The target is a ricin B lectin domain-containing protein from an unclassified Streptomyces.

Target sequence: MFMRRAFSALLVSCSVFALSATTAPAATAAPVSVPSAESAVALSISPGSGVIQIRNRSGKCLEVENSSTANGAQAQQWDCNGQAGSYWYLEYAFGNNFEVRIVNSRSGKCLDVSNSSTADGARVQQWSCANVGGQRWHVMNTSGATHVIRNVSSDKYLEIENSSTANGANAQIWRQLYQSGMYWH

Starting antibody Fv, with heavy (HC) and light (LC) chains each numbered sequentially: VH: EVQLLESGPELVRLGASVKVSCKASGYTFNFDDIYWVKQSHGKSLEWIGYINPDSRKASYNQKFKGKATLTVDKSSSTAFMHLNSLTSEDSAVYYCARVEFDPDSDQLQGYWGQGTSVTVSS VL: DIVMTQAAPSVPVTPGESVSISCRSSKSLLQKNRPIQLYWFLQRPGQSPQLLIYRASNRASGVPDRFSGSGSGTAFTLRISKVEAEDVGVYYCMQALQESYTFGGGTKLDVK

The two are predicted to dock like this:
Amino acid sequence: MFMRRAFSALLVSCSVFALSATTAPAATAAPVSVPSAESAVALSISPGSGVIQIRNRSGKCLEVENSSTANGAQAQQWDCNGQAGSYWYLEYAFGNNFEVRIVNSRSGKCLDVSNSSTADGARVQQWSCANVGGQRWHVMNTSGATHVIRNVSSDKYLEIENSSTANGANAQIWRQLYQSGMYWH
Amino acid sequence: EVQLLESGPELVRLGASVKVSCKASGYTFNFDDIYWVKQSHGKSLEWIGYINPDSRKASYNQKFKGKATLTVDKSSSTAFMHLNSLTSEDSAVYYCARVEFDPDSDQLQGYWGQGTSVTVSS
Amino acid sequence: DIVMTQAAPSVPVTPGESVSISCRSSKSLLQKNRPIQLYWFLQRPGQSPQLLIYRASNRASGVPDRFSGSGSGTAFTLRISKVEAEDVGVYYCMQALQESYTFGGGTKLDVK
């Protein structure tokens, strides 16, 4: 017996490899299978993870359009090609151990809900870091390495519009509808 | 195994209050909303609202604002619905529910409590 | 509020036959490039509701293939092919396009 209460729902993709360590693929080396026993704990969207990429369930990376350093530049998803605007770090900045800023490594600016809006579909951009509601995020692990990222002031979730898998699909906030575009790793 | 266990039947007087509990087990009681639904005898379902256990913020059907108050206690993994100023129209079965979504398989499951019967007597 | 209407309060059916249950919304449930927020539930006698269909056409986990959902805009259909005796109960549609979410009045499937 299962019971359901469904709103439109979406997905959690698996592990996130947001590794700040250098890649050291030995050329020609015989492949040594390194156990990934640490995968669940090491794959975290958190202040302790250093500079990371934040991957949507689509497999694409959260980025600032064109790796812009400007205030108001759109946050979106794009193939994880190592572009400078796709690297972020998290820091506690609000006097507690769960609210974070999500800072773009290239620009030094913060992931920001435009005008600190609380509306479904509110635009997400980068903006100079400030103590405003649109920049206060709570990252929660749901299972495995999968996370949801909630804007604390609006109680709404960072998502990729329409759960799109396309490059250039915009980031926005929306109420919890359990759609694939709201899951990050 | 995921379970939602509601409190037992309530017989209450006109004008009194009642508090229904919904204890969650088998998963982490944190980010998933808990939904509350009313079903008057022989009638359709009505959405009351939901509450997020982490933020403790609730959203209500406008019809139930002022009638229902939703709260959570994370330490006991329990959601609560408080109904005030009871009238005969409040006699119903009340359900709590939760959605589980697996984004890897794109599959959705629902879990419902067994229902709590509230009977308002004069 | 969006009113959800199930015009037939009851539908008789013989096991092995197919049946369709209709649901209409007072306003279109279409959103640009978003899944339709229309859901179907079954409540068997004495039981809690269970989800059958989410986002208009997706079967919930464990729901048999004989259940299917279709429709768009303001008109939606739940189809049950080859009805079985265990399919008895009341079927409800629900919209989640906007809060407050609303259910249809229910359609009882009366299986002989």

All structures and changes in binding described here come from calculation, not from experiment.

## Design 1: LC N33E

The replacement LC N33E, in CDR-L1, is predicted to be harmful. The original asparagine rests against the target's Asn162 and hydrogen-bonds to it through the backbone. With glutamate, the calculation finds no reliable binding arrangement. Glutamate could in principle make the same backbone bond, so its length or charge may be the difficulty. The starting design remains the current lead.

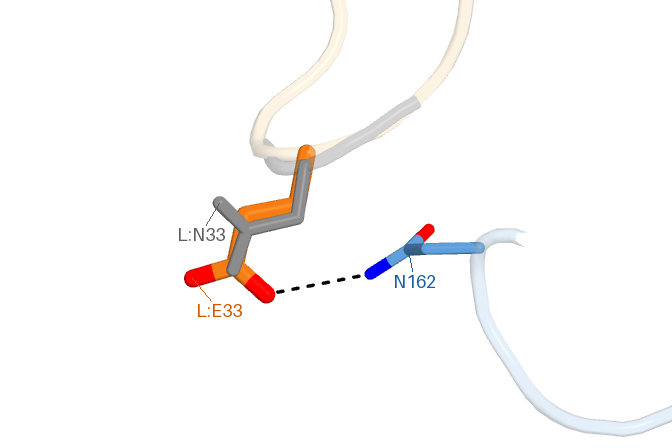
LC N33E beside target Asn162, with the old side chain in gray, the new one in orange and target residues in blue. These views use one predicted model apiece and draw its polar contacts as dashes; the text counts only contacts that most of the models share.

## Design 2: HC P103V

Predicted affinity falls with HC P103V. This CDR-H3 proline lies against target Arg57 and Tyr183, and its backbone hydrogen-bonds to that arginine. The valine version cannot be placed with confidence. Both side chains are nonpolar, but only proline's ring locks the backbone, which may hold the loop in a useful shape.

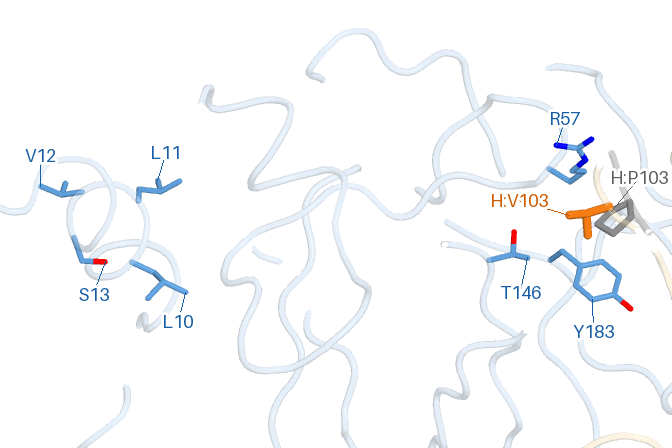
HC P103V, with target residues including Arg57, Thr146 and Tyr183.

## Design 3: HC D54Y

HC D54Y, in CDR-H2, is disfavored by the calculation. The aspartate forms a salt bridge with the target's Arg150, hydrogen-bonds to its His138 and touches its Met140. No dependable model emerges for tyrosine. A large, neutral ring cannot supply the salt bridge and may also crowd the site.

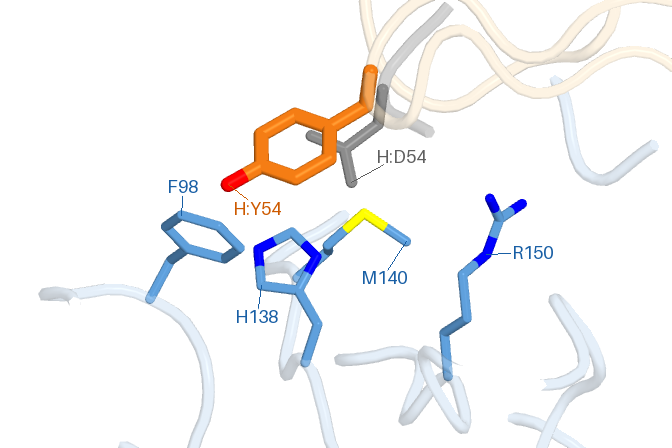
HC D54Y among target Phe98, His138, Met140 and Arg150.

## Design 4: HC L108R + LC Y101D

Together, HC L108R + LC Y101D are predicted to destabilize the complex. In the current lead, the CDR-H3 leucine has no lasting target contact, while the CDR-L3 tyrosine hydrogen-bonds to target Arg175. The new complex is too uncertain to inspect. Aspartate might attract that arginine yet be too short to reach it, although either replacement could be responsible.

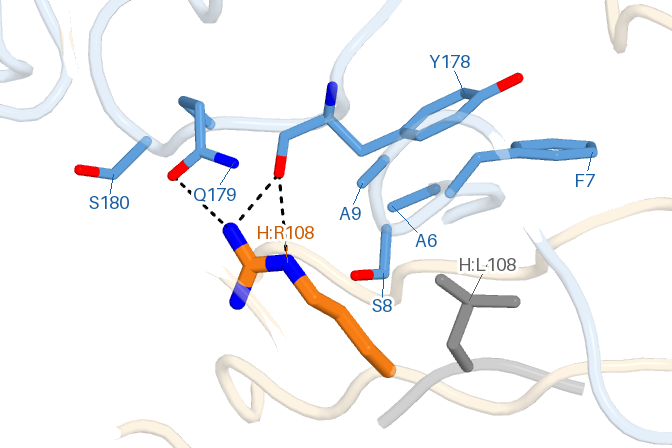
HC L108R, with target residues including Tyr178, Gln179 and Ser180.

## Design 5: LC P35N

With LC P35N, predicted affinity rises. The CDR-L1 proline simply leans on target Gln179. Asparagine hydrogen-bonds to that glutamine, and also meets target Asn162 through packing and a backbone hydrogen bond.

The antibody shifts on the target, and Gln179 of the target changes partners: it loses a hydrogen bond with LC Arg34, gains one with LC Gln37 and contacts LC Arg55. A more flexible residue that can donate hydrogen bonds plausibly suits this amide-rich patch. This design becomes the current lead.

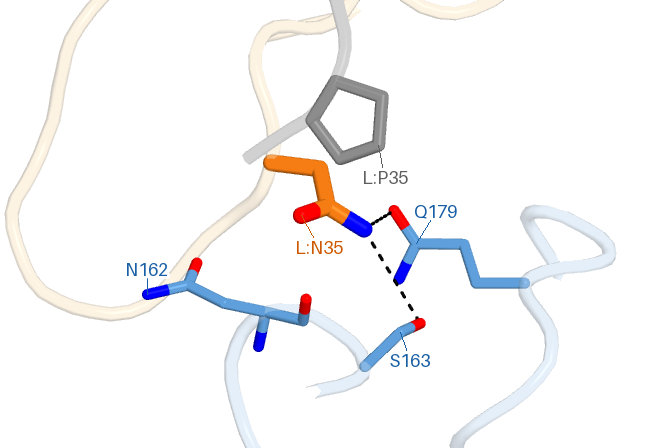
LC P35N near target Asn162, Ser163 and Gln179.

## Design 6: LC N33K

The calculation strongly disfavors LC N33K. In the current lead the asparagine sits against target Glu161, so a positive charge looks attractive, yet lysine yields no trustworthy complex. Because glutamate also fared poorly here, the position may need a compact, neutral side chain more than either charge.

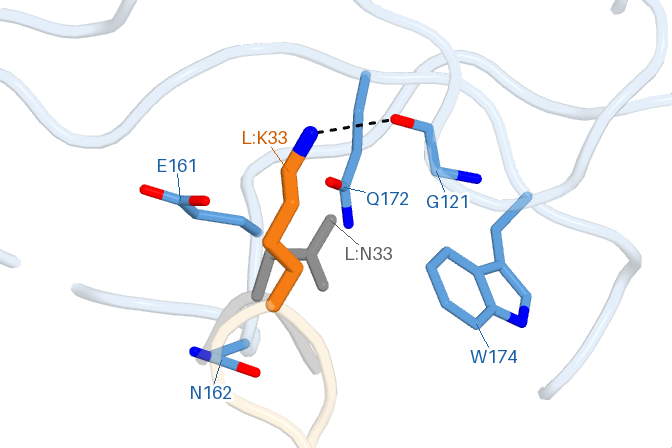
LC N33K, with target residues including Glu161, Asn162, Gln172 and Trp174.

## Design 7: HC V99D + LC L97R

HC V99D + LC L97R is predicted to be very harmful. The contacts change little: HC position 99, in CDR-H3, still meets target Tyr178, and LC position 97, in CDR-L3, keeps its backbone hydrogen bond to target Arg175. Elsewhere, LC Gln31 gains contact with target Trp174, and HC Phe31 loses contact with target Val148.

These differences do not explain so large a drop. Stripping water from a carboxylate to set it against an aromatic ring is one possible cost, but the new arginine may contribute too.

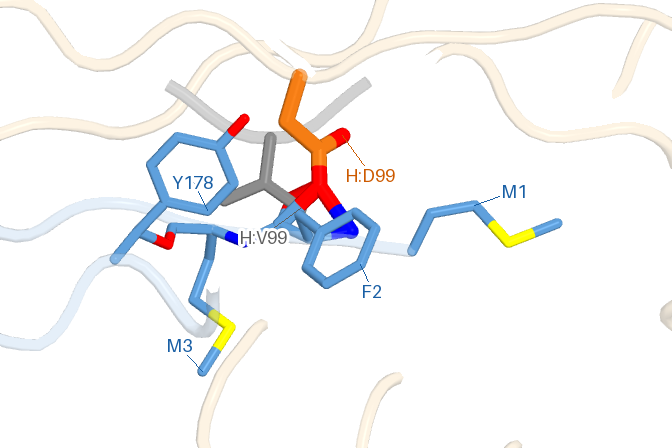
HC V99D, with target residues including Tyr178.

## Design 8: HC D33H

HC D33H, in CDR-H1, is predicted to stabilize the complex. Histidine preserves the aspartate's hydrogen bond to target Gln176 and its backbone bond to target Tyr178, while adding packing against the glutamine. Its ring probably fills the space better without sacrificing polarity.

Nearby, HC Tyr35 gains a hydrogen bond to target Tyr178, and HC Asn52 trades a bond to target Arg150 for one to target Asp155. LC Asn33 also comes to rest on target Gln172. The histidine is carried forward.

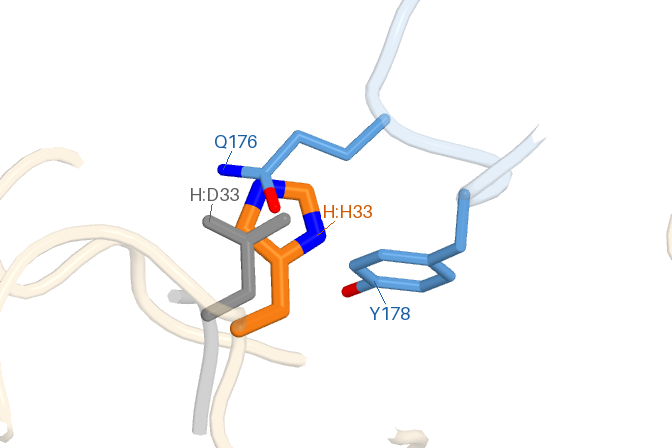
HC D33H beside target Gln176 and Tyr178.

## Design 9: HC N52I

Predicted affinity falls sharply with HC N52I. This CDR-H2 asparagine hydrogen-bonds to the target's Asp155 and Tyr157. Isoleucine gives no convincing bound structure, and its branched hydrocarbon side chain would presumably leave both polar groups without that partner.

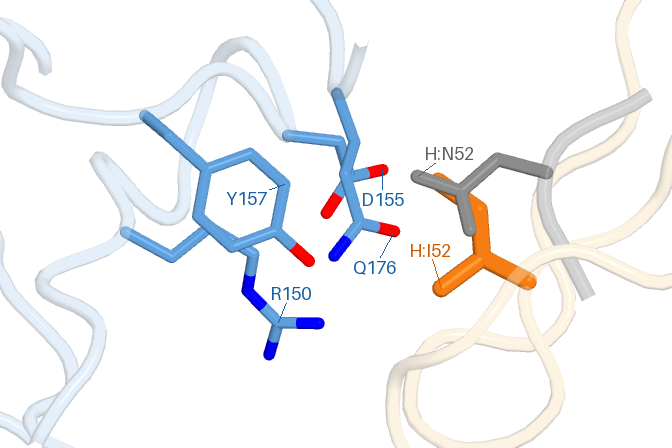
HC N52I among target Arg150, Asp155, Tyr157 and Gln176.

## Design 10: LC R34L

LC R34L, in CDR-L1, is predicted to be harmful. The arginine engages the target in several ways: a salt bridge to Glu159, a hydrogen bond to Gln179, a backbone bond to Asn162, and packing against Trp174 and Leu177. Leucine touches only target Asn162.

The antibody repositions, and LC Asn33 loses its contacts with target Gln172. A new hydrogen bond from LC Arg55 to the backbone of target Leu177 apparently cannot compensate, so the current lead keeps its arginine.

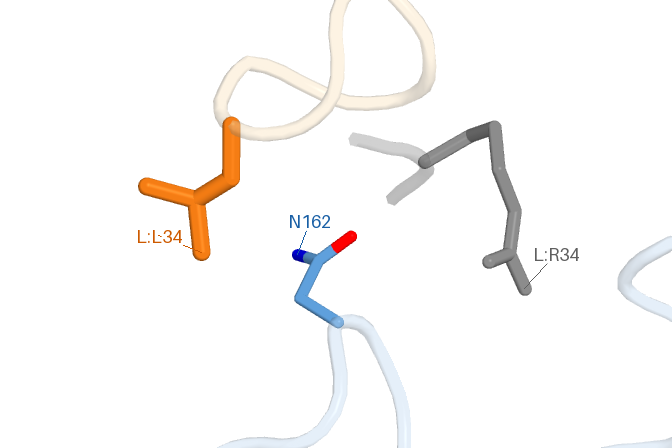
LC R34L near target Asn162, with the old binder overlaid on the new pose.

## Design 11: HC N52L + LC R34P

The pair HC N52L + LC R34P is predicted to destabilize the complex severely. Its binding geometry is unresolved, but leucine cannot reproduce the asparagine's side-chain bonds to target Asp155 and Tyr157, nor proline the arginine's salt bridge to target Glu159. Both positions have already responded badly to nonpolar residues, so both replacements may share the blame.

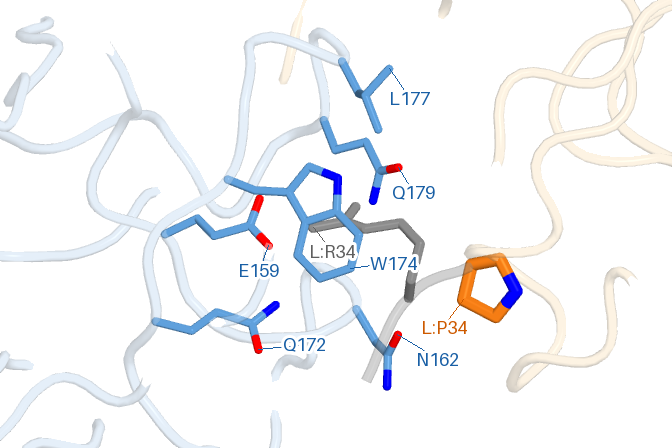
LC R34P overlaid on the earlier design's pose, with target residues including Glu159, Asn162, Trp174 and Gln179.

## Design 12: HC F101Y + LC Q37E

HC F101Y + LC Q37E is favored by the calculation. In CDR-H3, tyrosine keeps phenylalanine's packing against the target's Tyr178, Gln179, Ser180 and Tyr183. In CDR-L1, glutamate still touches target Leu177 but lacks glutamine's hydrogen bond to target Gln179. LC Arg34 also loses its bond to that residue, while LC Arg55 gains one to the backbone of target Leu177.

The contacts offer no clear reason for the gain, and neither replacement can be credited alone. Both enter the current lead.

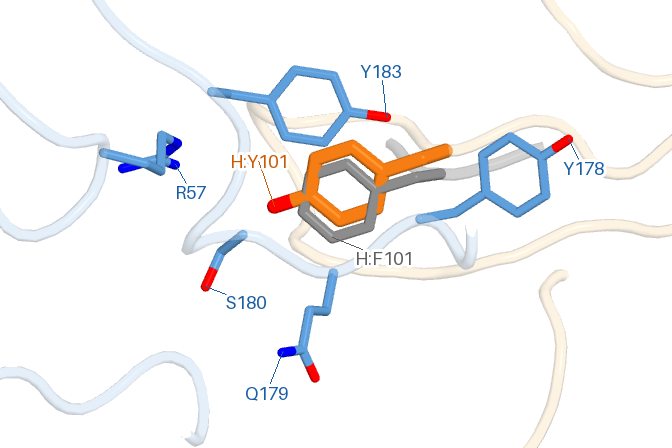
HC F101Y with target Arg57, Tyr178, Gln179, Ser180 and Tyr183.

## Design 13: HC D32N + LC Q31H

The combination HC D32N + LC Q31H is predicted to be helpful. The CDR-H1 aspartate only grazes target Gln176 and Tyr178, whereas asparagine settles against the tyrosine. Likewise, histidine in CDR-L1 turns a glancing contact with target Trp174 into packing.

Closer contact with these two aromatic rings may outweigh the losses: HC Tyr101 leaves target Tyr178, and LC Asn33 gives up packing and a hydrogen bond with target Gln172. Both replacements are kept, with their separate effects unknown.

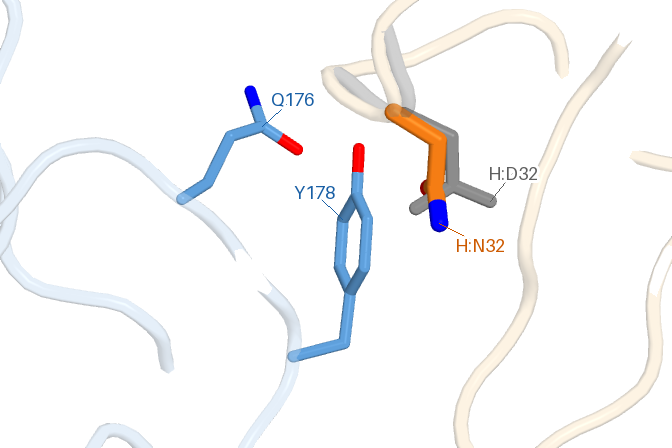
HC D32N beside target Gln176 and Tyr178.

## Design 14: HC H33E + HC Y101F

With HC H33E + HC Y101F, predicted affinity falls steeply. In the current lead, the histidine packs and hydrogen-bonds with target Gln176, and its backbone bonds to both that residue and target Tyr178. The tyrosine now hydrogen-bonds to target Arg57 while lying against target Ser180 and Tyr183.

No credible structure is available for comparison. Glutamate removes the histidine ring, and phenylalanine removes the hydroxyl that probably reaches the arginine. Earlier leads tolerated phenylalanine, which casts some suspicion on glutamate without isolating it.

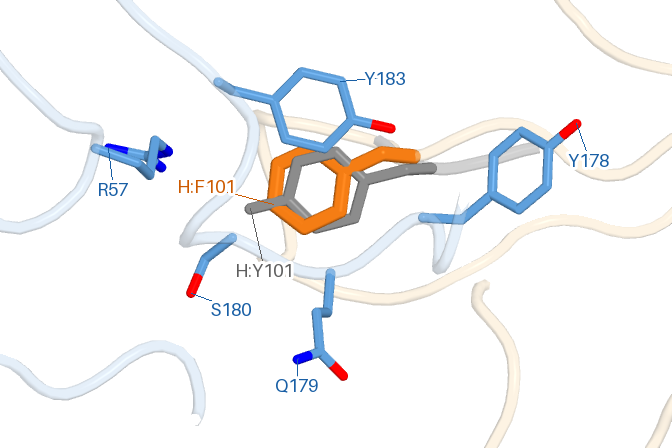
HC Y101F, with target residues including Arg57, Ser180 and Tyr183.

## What the predictions favor

Design 13 is the best overall and is predicted to bind far better than the start. It carries HC D32N + D33H + F101Y and LC Q31H + P35N + Q37E.

Final sequence: VH: EVQLLESGPELVRLGASVKVSCKASGYTFNFNHIYWVKQSHGKSLEWIGYINPDSRKASYNQKFKGKATLTVDKSSSTAFMHLNSLTSEDSAVYYCARVEYDPDSDQLQGYWGQGTSVTVSS VL: DIVMTQAAPSVPVTPGESVSISCRSSKSLLHKNRNIELYWFLQRPGQSPQLLIYRASNRASGVPDRFSGSGSGTAFTLRISKVEAEDVGVYYCMQALQESYTFGGGTKLDVK

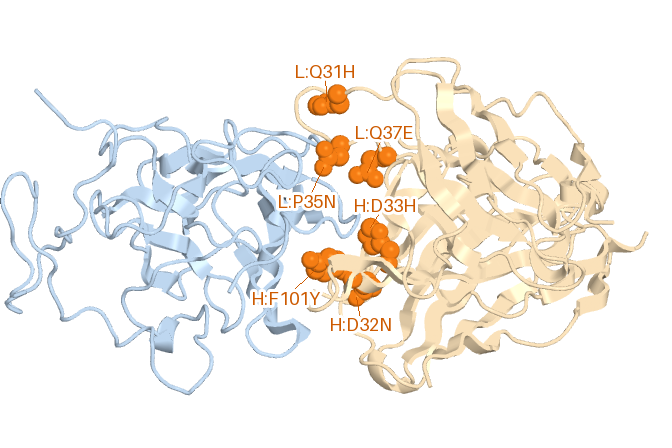
The whole final complex, with the target in pale blue, the binder in pale orange and side chains that differ from the start as orange spheres.

The predictions favor a binder that surrounds the target's stretch from Trp174 to Gln179 with side chains able to pack and hydrogen-bond. HC His33 at target Gln176 and LC Asn35 at neighboring target Asn162 have the clearest support, since each was introduced alone. HC Asn32, HC Tyr101, LC His31 and LC Glu37 are supported only in pairs. The model also places aromatic HC Phe31 on target Met140 and Val148, and CDR-L3 around target Arg175.

Around that center, the calculation prefers matched charges, with HC Asp54 facing target Arg150 and LC Arg34 facing target Glu159. It also favors compact amides at HC 52 and LC 33, and proline at HC 103.

The predictions argue against nonpolar replacements at HC 52 or LC 34, a bulky neutral ring at HC 54, and long charged side chains at LC 33. More tentatively, they discourage new charges at HC 99 and HC 108, where nonpolar side chains rest against target Tyr178.